# Nanobody mutations against a DUF3224 domain-containing protein

The target is a DUF3224 domain-containing protein from Actinomycetota.

Target sequence: MGSGTMTTLEWQETTWDGRPAADVAAPKMTVAADTATVAGEIEGEVADRWLMTYAADGTARFVGLSTVTGTVAGRTGTFVLRHTGRYDAEGLHTDFTVVAGSGTGELAGIGGDGGLAHTGIEGEPTRYTFDPRFT

Starting nanobody, numbered sequentially along the chain: QVQLQESGGGLVQPGGSLRLSCAASGSVAGIQGMGWYRQAPGKQREQVATIYRNGATKYADSVKGRFTISRDNAKNTVYLQMNSLKPEDTAVYYCNAVVWRGPGRFEDSWGQGTQVTVSS

Predicted starting complex, target first:
């Protein structure tokens, strides 16, 4: 099982009816898009799309897909992650799995599982774990 | 939008105490942390104390053991108890809220500031 960090570069979040999410109080439903760099077990870039539901207290649950472009264990290519996650008083937590059949290039056949977490404290990194499998 | 209102500043003698308050209103659901920064004349604004939703706290080294941050979640209000005040603590104290905008992305909101003057 490997690990690393993720750095979000851009974040855009709008309500389902198209308003900037920051202008709308919870409870709300949003879509979000972001790009990020990843380092460690995965070296590369990520593009993500999220569907978010916020409760009145500002906690959220979400699902998402990520496209990863980069290198894992010396193999270069692309693959897709599928996420289920939450945001609450303990911070951000996501479990993810590699979408079967999504690997390209040297990552053809990649599988695996992992998680992503942030404590919710500014200045601390977003960290992930990833257990890749190659077939 | 988050609006922040500070109170509790003033003039105090060295060794004295003050308690600052900061109430948040508006779009408060995204607030991940609240606290204070301070800025003395001719200096950069520096972090003083922050309390996060999970209860974690962060203090500048210069105030550890003298200042205590606490919160009242029902009022969206944080308090800074400042004890053993020194002339070096003289500054404008700005309330700050840290608002979550995505994984690892946080934005700051600021109050207008309240003057603290420590002078004999």

None of these binders has been made or assayed; all structures and outcomes are computed.

## Y52F+G104N

Binder Tyr52 in CDR2 rests on target Ile121, while Gly104 in CDR3 only grazes target His118 and Thr126. Of the starting design and this variant, the better predicted binder is the variant, which becomes the baseline.

The pose shifts, and Phe52 covers target Gly120 and Ile121. Asn104 touches target Met6 and hydrogen-bonds to Asp34, Asp48 and, through its own backbone, Thr8. An amide serving these carboxylates plausibly helps, although neither mutation is tested alone.

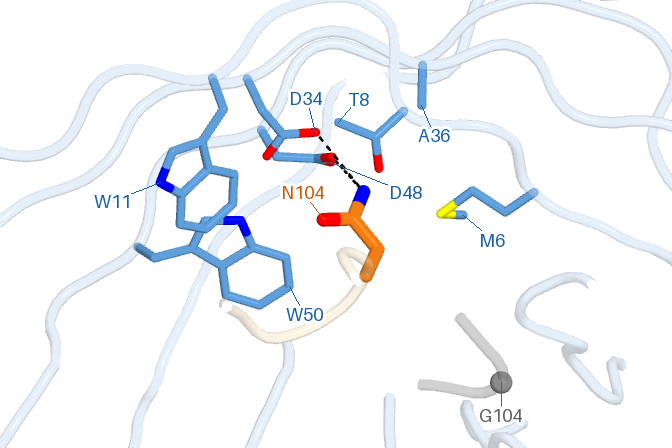
G104N near target Thr8, Asp34 and Asp48, with the old binder overlaid on the new pose (old side chain gray, new orange, target blue). Only one of the repeated predictions is pictured each time, with dashes for its possible hydrogen bonds; the description keeps to bonds found in a majority of the models.

## A29R+F106M

Binder Ala29 in CDR1 touches target Gly58, and Phe106 in CDR3 lies against target Leu92 and His118. Carrying both mutations, the binder is predicted to attach less firmly, so the baseline stays.

Arg29 reaches target Asp57 and the Ala56 backbone, but Met106 keeps only target His118. A flexible chain may cover this patch less well than a ring.

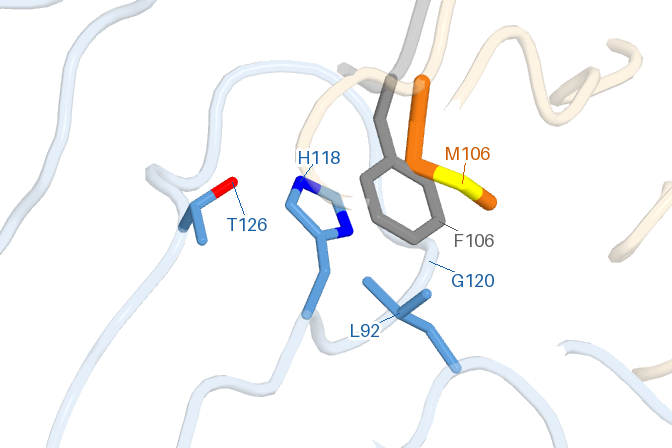
F106M beside target Leu92 and His118.

## G33N+G102I

Binder Gly33 in CDR1 and Gly102 in CDR3 skim target Gly120 and Trp11, respectively. The mutations make the modelled binding worse and are dropped.

In an altered pose, Ile102 meets target Trp11, Tyr87 and Leu92, while Asn33 finds no consistent partner. The baseline arrangement may need the small size of glycine.

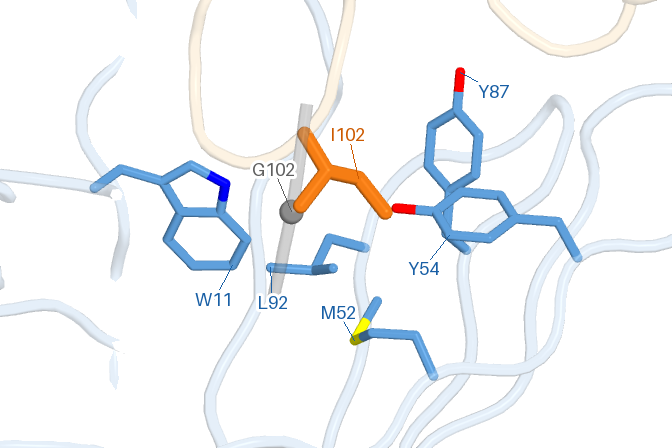
G102I among target Trp11, Tyr87 and Leu92.

## G102D+P103F

Binder Gly102 lies near target Trp11, and Pro103 nestles among target Trp11, Trp50, Met52 and Phe62. With these mutations, binding is expected to weaken greatly, and the baseline stands.

No reliable pose emerges. Replacing the Gly-Pro pair may distort the CDR3 tip while bringing charge to a hydrophobic patch.

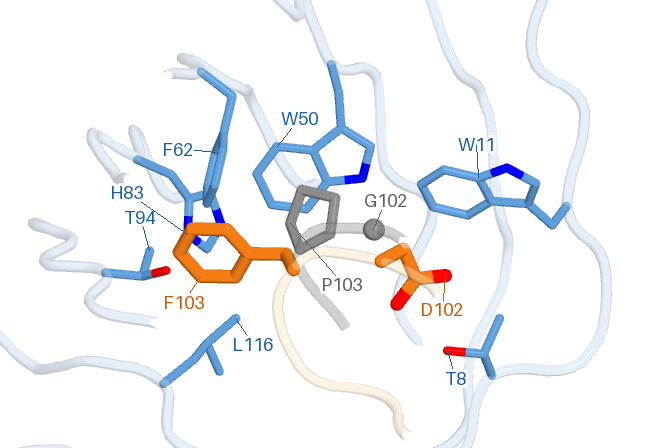
G102D+P103F overlaid on the earlier pose, near target Trp11, Trp50 and Phe62.

## G30L+N54R+N96Y

The backbone of binder Gly30 (CDR1) hydrogen-bonds to target Tyr87, Asn54 (CDR2) bonds to target Glu90, and Asn96 (CDR3) touches target Glu122. Swapping in these mutations gives a stronger predicted binder and a new baseline.

Leu30 keeps the backbone bond and adds packing against target Gly58, Thr59 and Tyr87. Arg54 forms a salt bridge with target Glu90. Tyr96 stays on target Glu122, which gains a hydrogen bond from binder framework Tyr37. Added burial and charge pairing could both contribute.

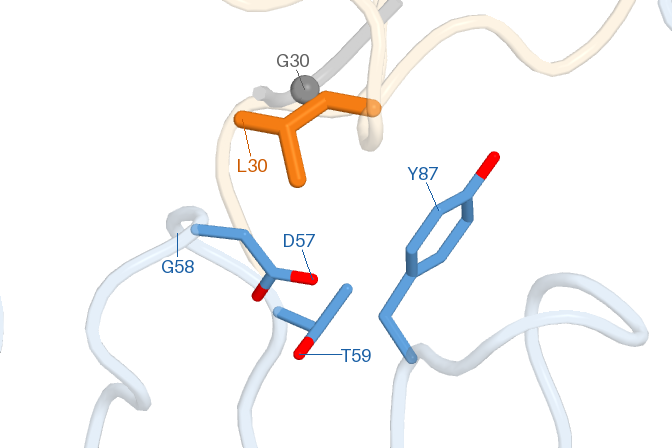
G30L beside target Gly58, Thr59 and Tyr87.

## F52S+R54K+G102T

Binder Phe52 covers target Thr119 to Ile121, Arg54 pairs with target Glu90, and Gly102 skims target Trp11. Between baseline and variant, the baseline remains by far the better predicted binder.

The variant cannot be placed with confidence. Serine probably gives up the ring's loop coverage, and threonine may strain CDR3.

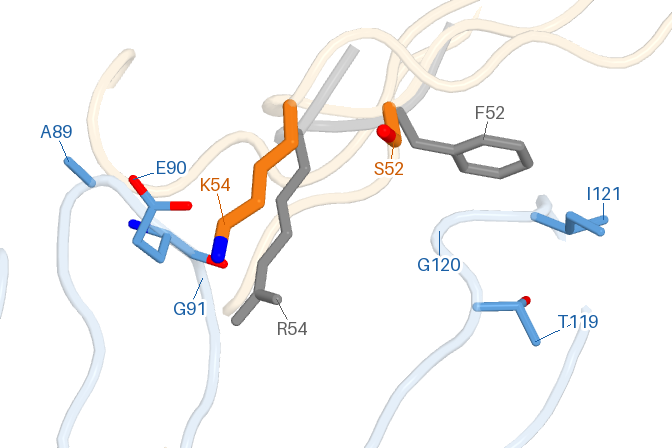
F52S+R54K overlaid on the earlier pose, near target Glu90 and Ile121.

## A29L+V98M

Binder Ala29 now touches target Asp57, and Val98 in CDR3 sits on target Gly120 and Ile121. With this pair, the binder is predicted to hold much less firmly, so neither is kept.

Leu29 still meets target Asp57, Met98 contacts target His118 and Gly120, and binder Leu30 and Gln32 lose contacts. The longer side chains may unseat CDR1.

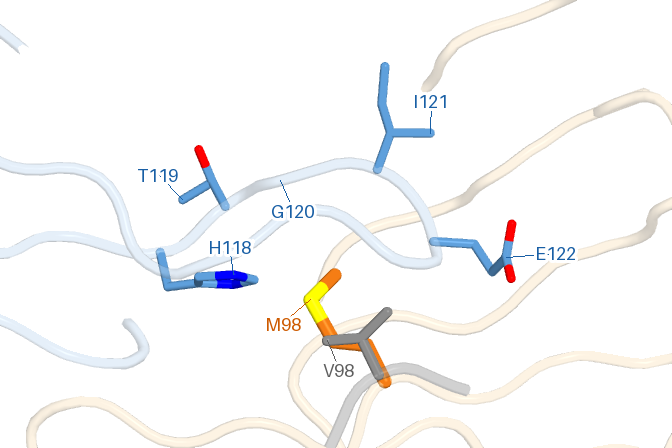
V98M beside the target loop from His118 to Glu122.

## I31L+G33M+F106W

In binder CDR1, Ile31 and Gly33 only brush target Tyr87 and Gly120, whereas binder Phe106 engages target Tyr87, Leu92 and His118. These mutations make computed binding far worse and are discarded.

No dependable pose results. Methionine and tryptophan both add bulk, so crowding is a possible cause.

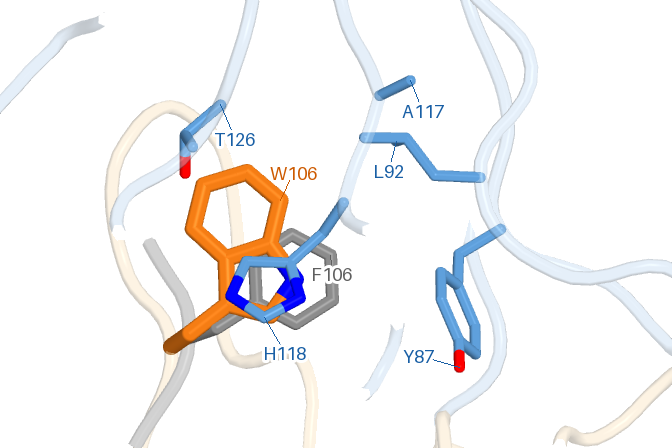
F106W overlaid on the earlier pose, near target Tyr87, Leu92 and His118.

## T50K+F106L+D108L

Binder Thr50 in CDR2 grazes target Gly120, and Phe106 contacts target Tyr87, Leu92 and His118. Asp108 in CDR3 lies against the like-charged target Glu122 and hydrogen-bonds to the Gly123 backbone. When all three change, predicted binding weakens sharply, leaving the baseline in place.

The binding geometry is unresolved. Any relief of charge repulsion seems outweighed, perhaps by losing the ring and the hydrogen bond.

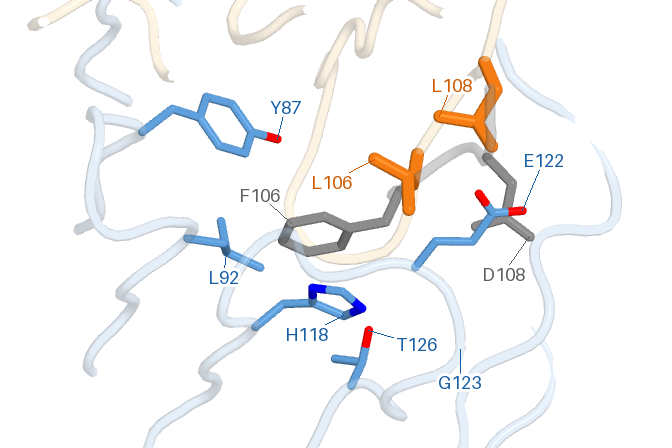
F106L+D108L with target Leu92, His118, Glu122 and Gly123.

## N104F+F106Y+D108E

Binder Asn104 hydrogen-bonds to target Thr8, Asp34, Asp48 and Thr126; Phe106 lies by target Leu92 and His118, and Asp108 by target Glu122 and Gly123. With these swaps, the binder ends up far weaker in the model and is set aside.

It has no trustworthy pose. Phenylalanine cannot reproduce the amide's hydrogen bonds, which is a likely part of the cost.

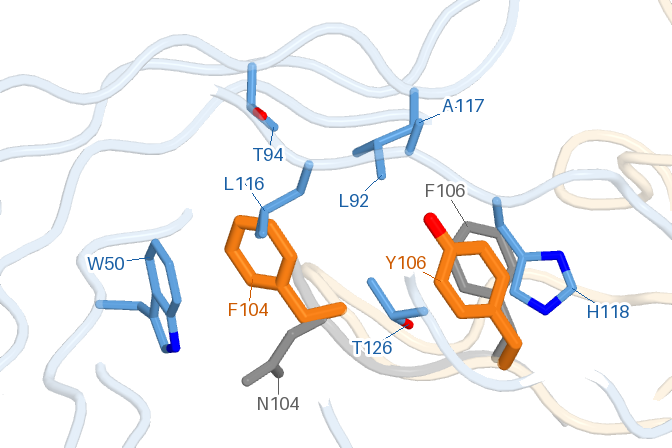
N104F+F106Y overlaid on the earlier pose, near target Trp50, Leu92 and His118.

## Q32Y+F106Y

Binder Gln32 in CDR1 hydrogen-bonds to target Tyr87 and the His118 backbone, while Phe106 touches both residues and target Leu92. Of the two designs, the baseline is predicted to bind much better and is retained.

Tyr32 gains packing, including on target Gly91 and Thr119, but Tyr106 keeps only target His118, and binder Ala29 and Leu30 leave target Asp57 to Thr59. Fitting the larger residues apparently costs contacts nearby.

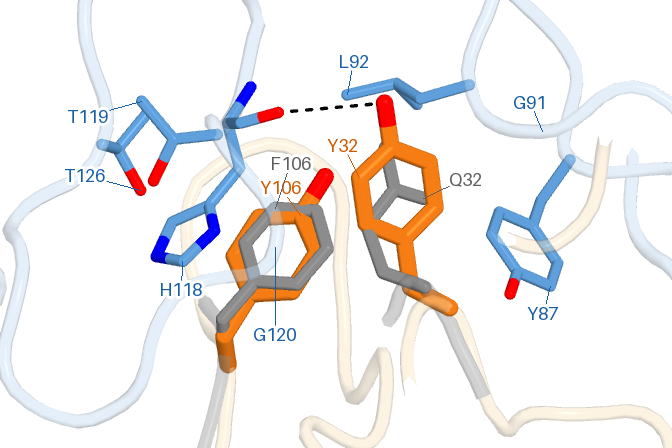
Q32Y+F106Y among target Tyr87, Leu92 and His118.

## W100F+N104F

Binder Trp100 in CDR3 spans target Met52, Ala60, Phe62, Tyr87 and Leu92, and Asn104 bonds to target Asp34 and Asp48. Carrying two more phenylalanines, the binder is expected to attach far less firmly, and the baseline holds.

No convincing complex forms. The smaller ring may underfill the hydrophobic patch, while the target aspartates would lose a hydrogen-bond donor.

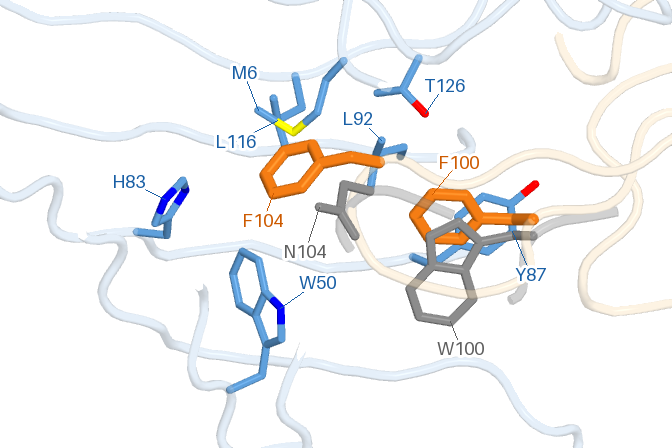
W100F+N104F overlaid on the earlier pose, near target Met6, Trp50 and Tyr87.

## Q32I+F52Y+D108Q

Binder Gln32 bonds to target Tyr87 and His118, Phe52 covers target Thr119 to Ile121, and Asp108 bonds to target Gly123. This combination makes predicted binding much worse and is not adopted.

The pose is uncertain. Isoleucine lacks glutamine's polar group, and F52Y undoes part of an earlier favorable pair; either could matter.

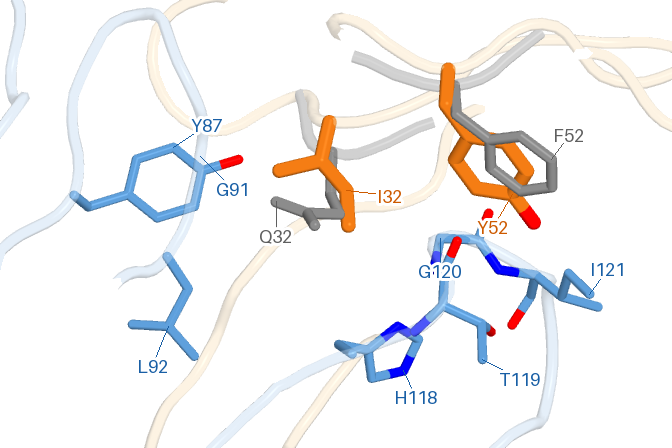
Q32I+F52Y overlaid on the earlier pose, near target Tyr87, His118 and Ile121.

## Y96N+G102Y+F106M

Binder Tyr96 leans on target Glu122, Gly102 skims target Trp11, and Phe106 meets target Tyr87, Leu92 and His118. Once they are mutated, the modelled association weakens greatly, so the baseline is unchanged.

Without a reliable pose the cause stays open, although the result matches earlier losses involving binder positions 102 and 106.

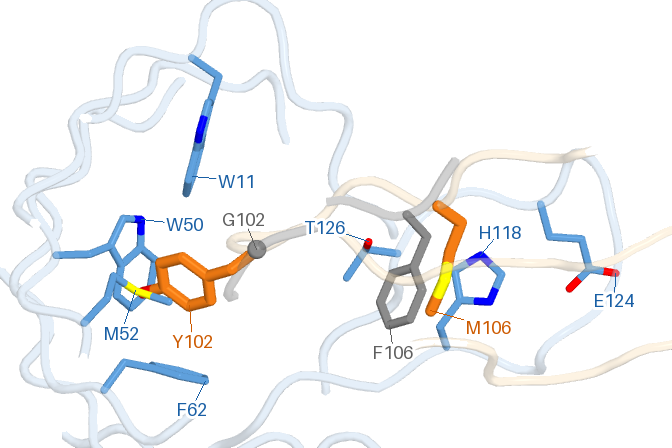
G102Y+F106M overlaid on the earlier pose, near target Trp11, Trp50 and His118.

## F52Y+W100F+N104F

Binder Phe52 rests on target Thr119 to Ile121, Trp100 on the patch around target Phe62, and Asn104 beside target Asp34 and Asp48. These swaps leave a far weaker predicted binder, which is rejected.

Again no pose is credible. W100F+N104F already fares similarly, so this variant says little about F52Y.

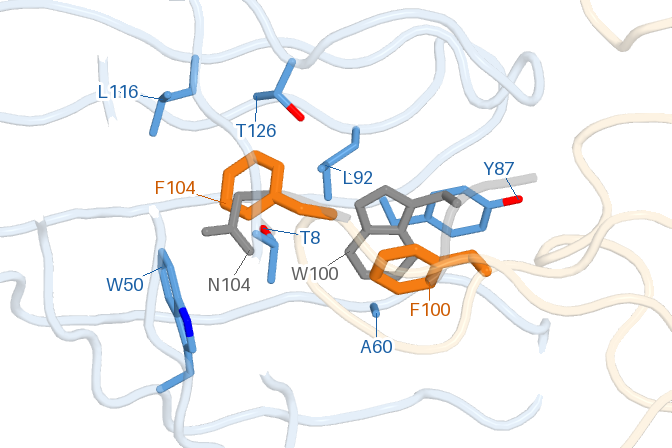
W100F+N104F with target Thr8, Trp50, Ala60 and Tyr87.

## L30F+R54N

Binder Leu30 contacts target Gly58, Thr59 and Tyr87, and Arg54 makes the salt bridge to target Glu90. Of baseline and variant, the better predicted binder is the variant, which is carried forward.

Phe30 extends its packing to target Ala26 and Tyr54, while the restored Asn54 hydrogen-bonds to target Glu90. Binder Arg53 gains bonds to the backbone of target Asp57 and Gly58, though Gln32 loses target His118 and Gly120. The broader ring may explain the gain, and the salt bridge appears dispensable.

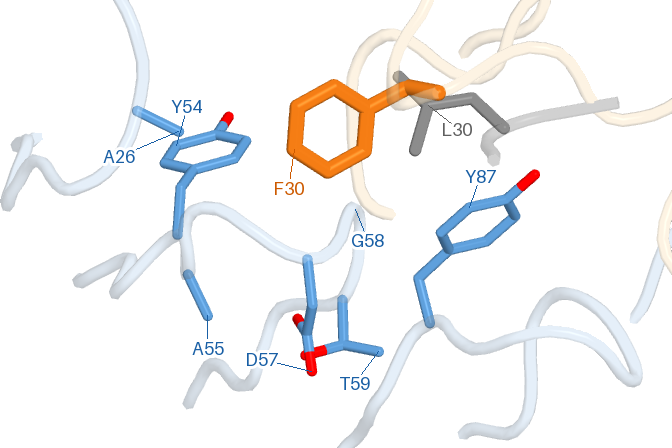
L30F among target Ala26, Tyr54, Gly58 and Tyr87.

## A29R+R105Y

Binder Ala29 now hardly reaches target Gly58, and Arg105 in CDR3 lies on target Trp11. With both mutations, the binder is predicted to attach about as firmly as the baseline, which is kept.

Arg29 touches target Gly58, and Tyr105 meets target Thr8 and Trp11. Either arginine or tyrosine can lie against an indole, which may explain the tolerance, although opposing effects could also cancel.

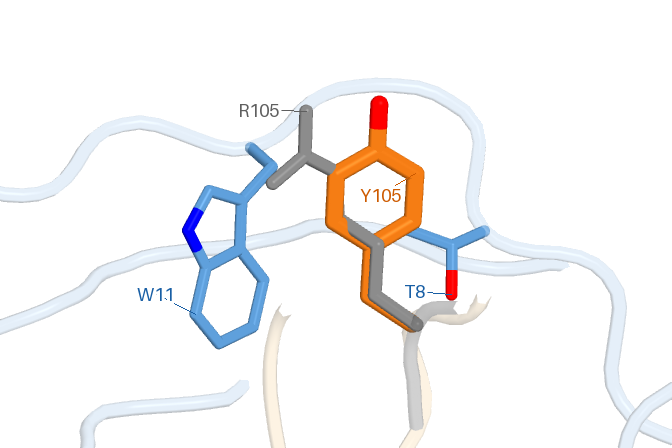
R105Y beside target Thr8 and Trp11.

## I31S+W100Q+N104Y

Binder Ile31 brushes target Tyr87, Trp100 fills the patch around target Met52 and Phe62, and Asn104 bonds to target Thr8, Asp34 and Asp48. These mutations make computed binding far worse and are dropped.

The model settles on no clear pose. Glutamine probably sacrifices hydrophobic burial, and tyrosine may be too large for the polar site.

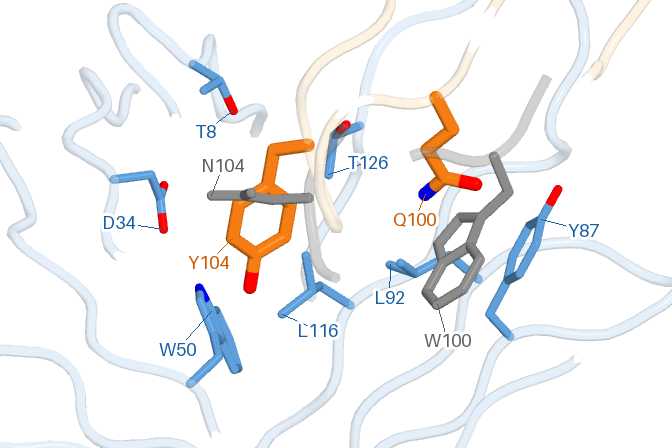
W100Q+N104Y with target Thr8, Asp34, Trp50 and Tyr87.

## Final design: G30F+Y52F+N96Y+G104N

The best design is the one reached with L30F+R54N. It is predicted to bind far better than the starting nanobody, with moderate confidence in the interface.

Final sequence: QVQLQESGGGLVQPGGSLRLSCAASGSVAFIQGMGWYRQAPGKQREQVATIFRNGATKYADSVKGRFTISRDNAKNTVYLQMNSLKPEDTAVYYCYAVVWRGPNRFEDSWGQGTQVTVSS

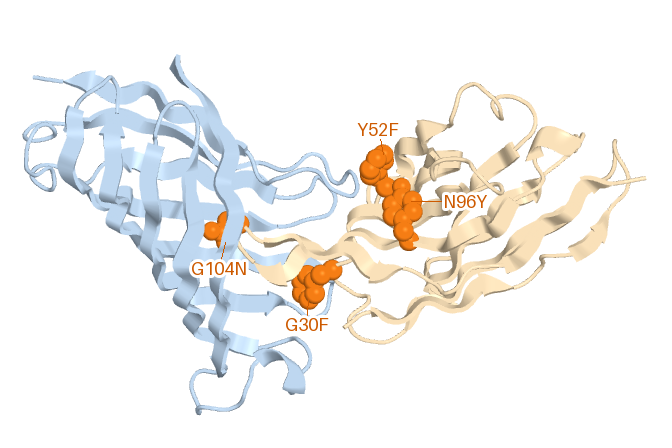
The final complex, with the target pale blue, the binder pale orange and side chains that differ from the start as orange spheres.

## What the predictions favor

Because every variant combines mutations, preferences at single positions are inferences. In CDR3, the predictions favor a large aromatic at binder 100 and a compact Gly102-Pro103 tip over the hydrophobic surface of target Trp11, Trp50, Met52 and Phe62. Beside them, the small amide of Asn104 suits target Thr8, Asp34 and Asp48, and Phe106 suits target Leu92 and His118.

Around this core, the favored design uses rings: Phe30 between target Tyr54 and Tyr87, Phe52 on target Gly120 and Ile121, and Tyr96 on target Glu122. Binder Gln32, Tyr37, Arg53, Asn54 and Asp108 supply hydrogen bonds.

The predictions argue against aromatics at binder 104, added bulk at 33, 98 or 102, and replacing Gln32, Trp100 or Phe106. Even Asp108, despite its like-charged neighbor on the target, is best left alone on this evidence, since every variant that changes it is predicted to bind far worse.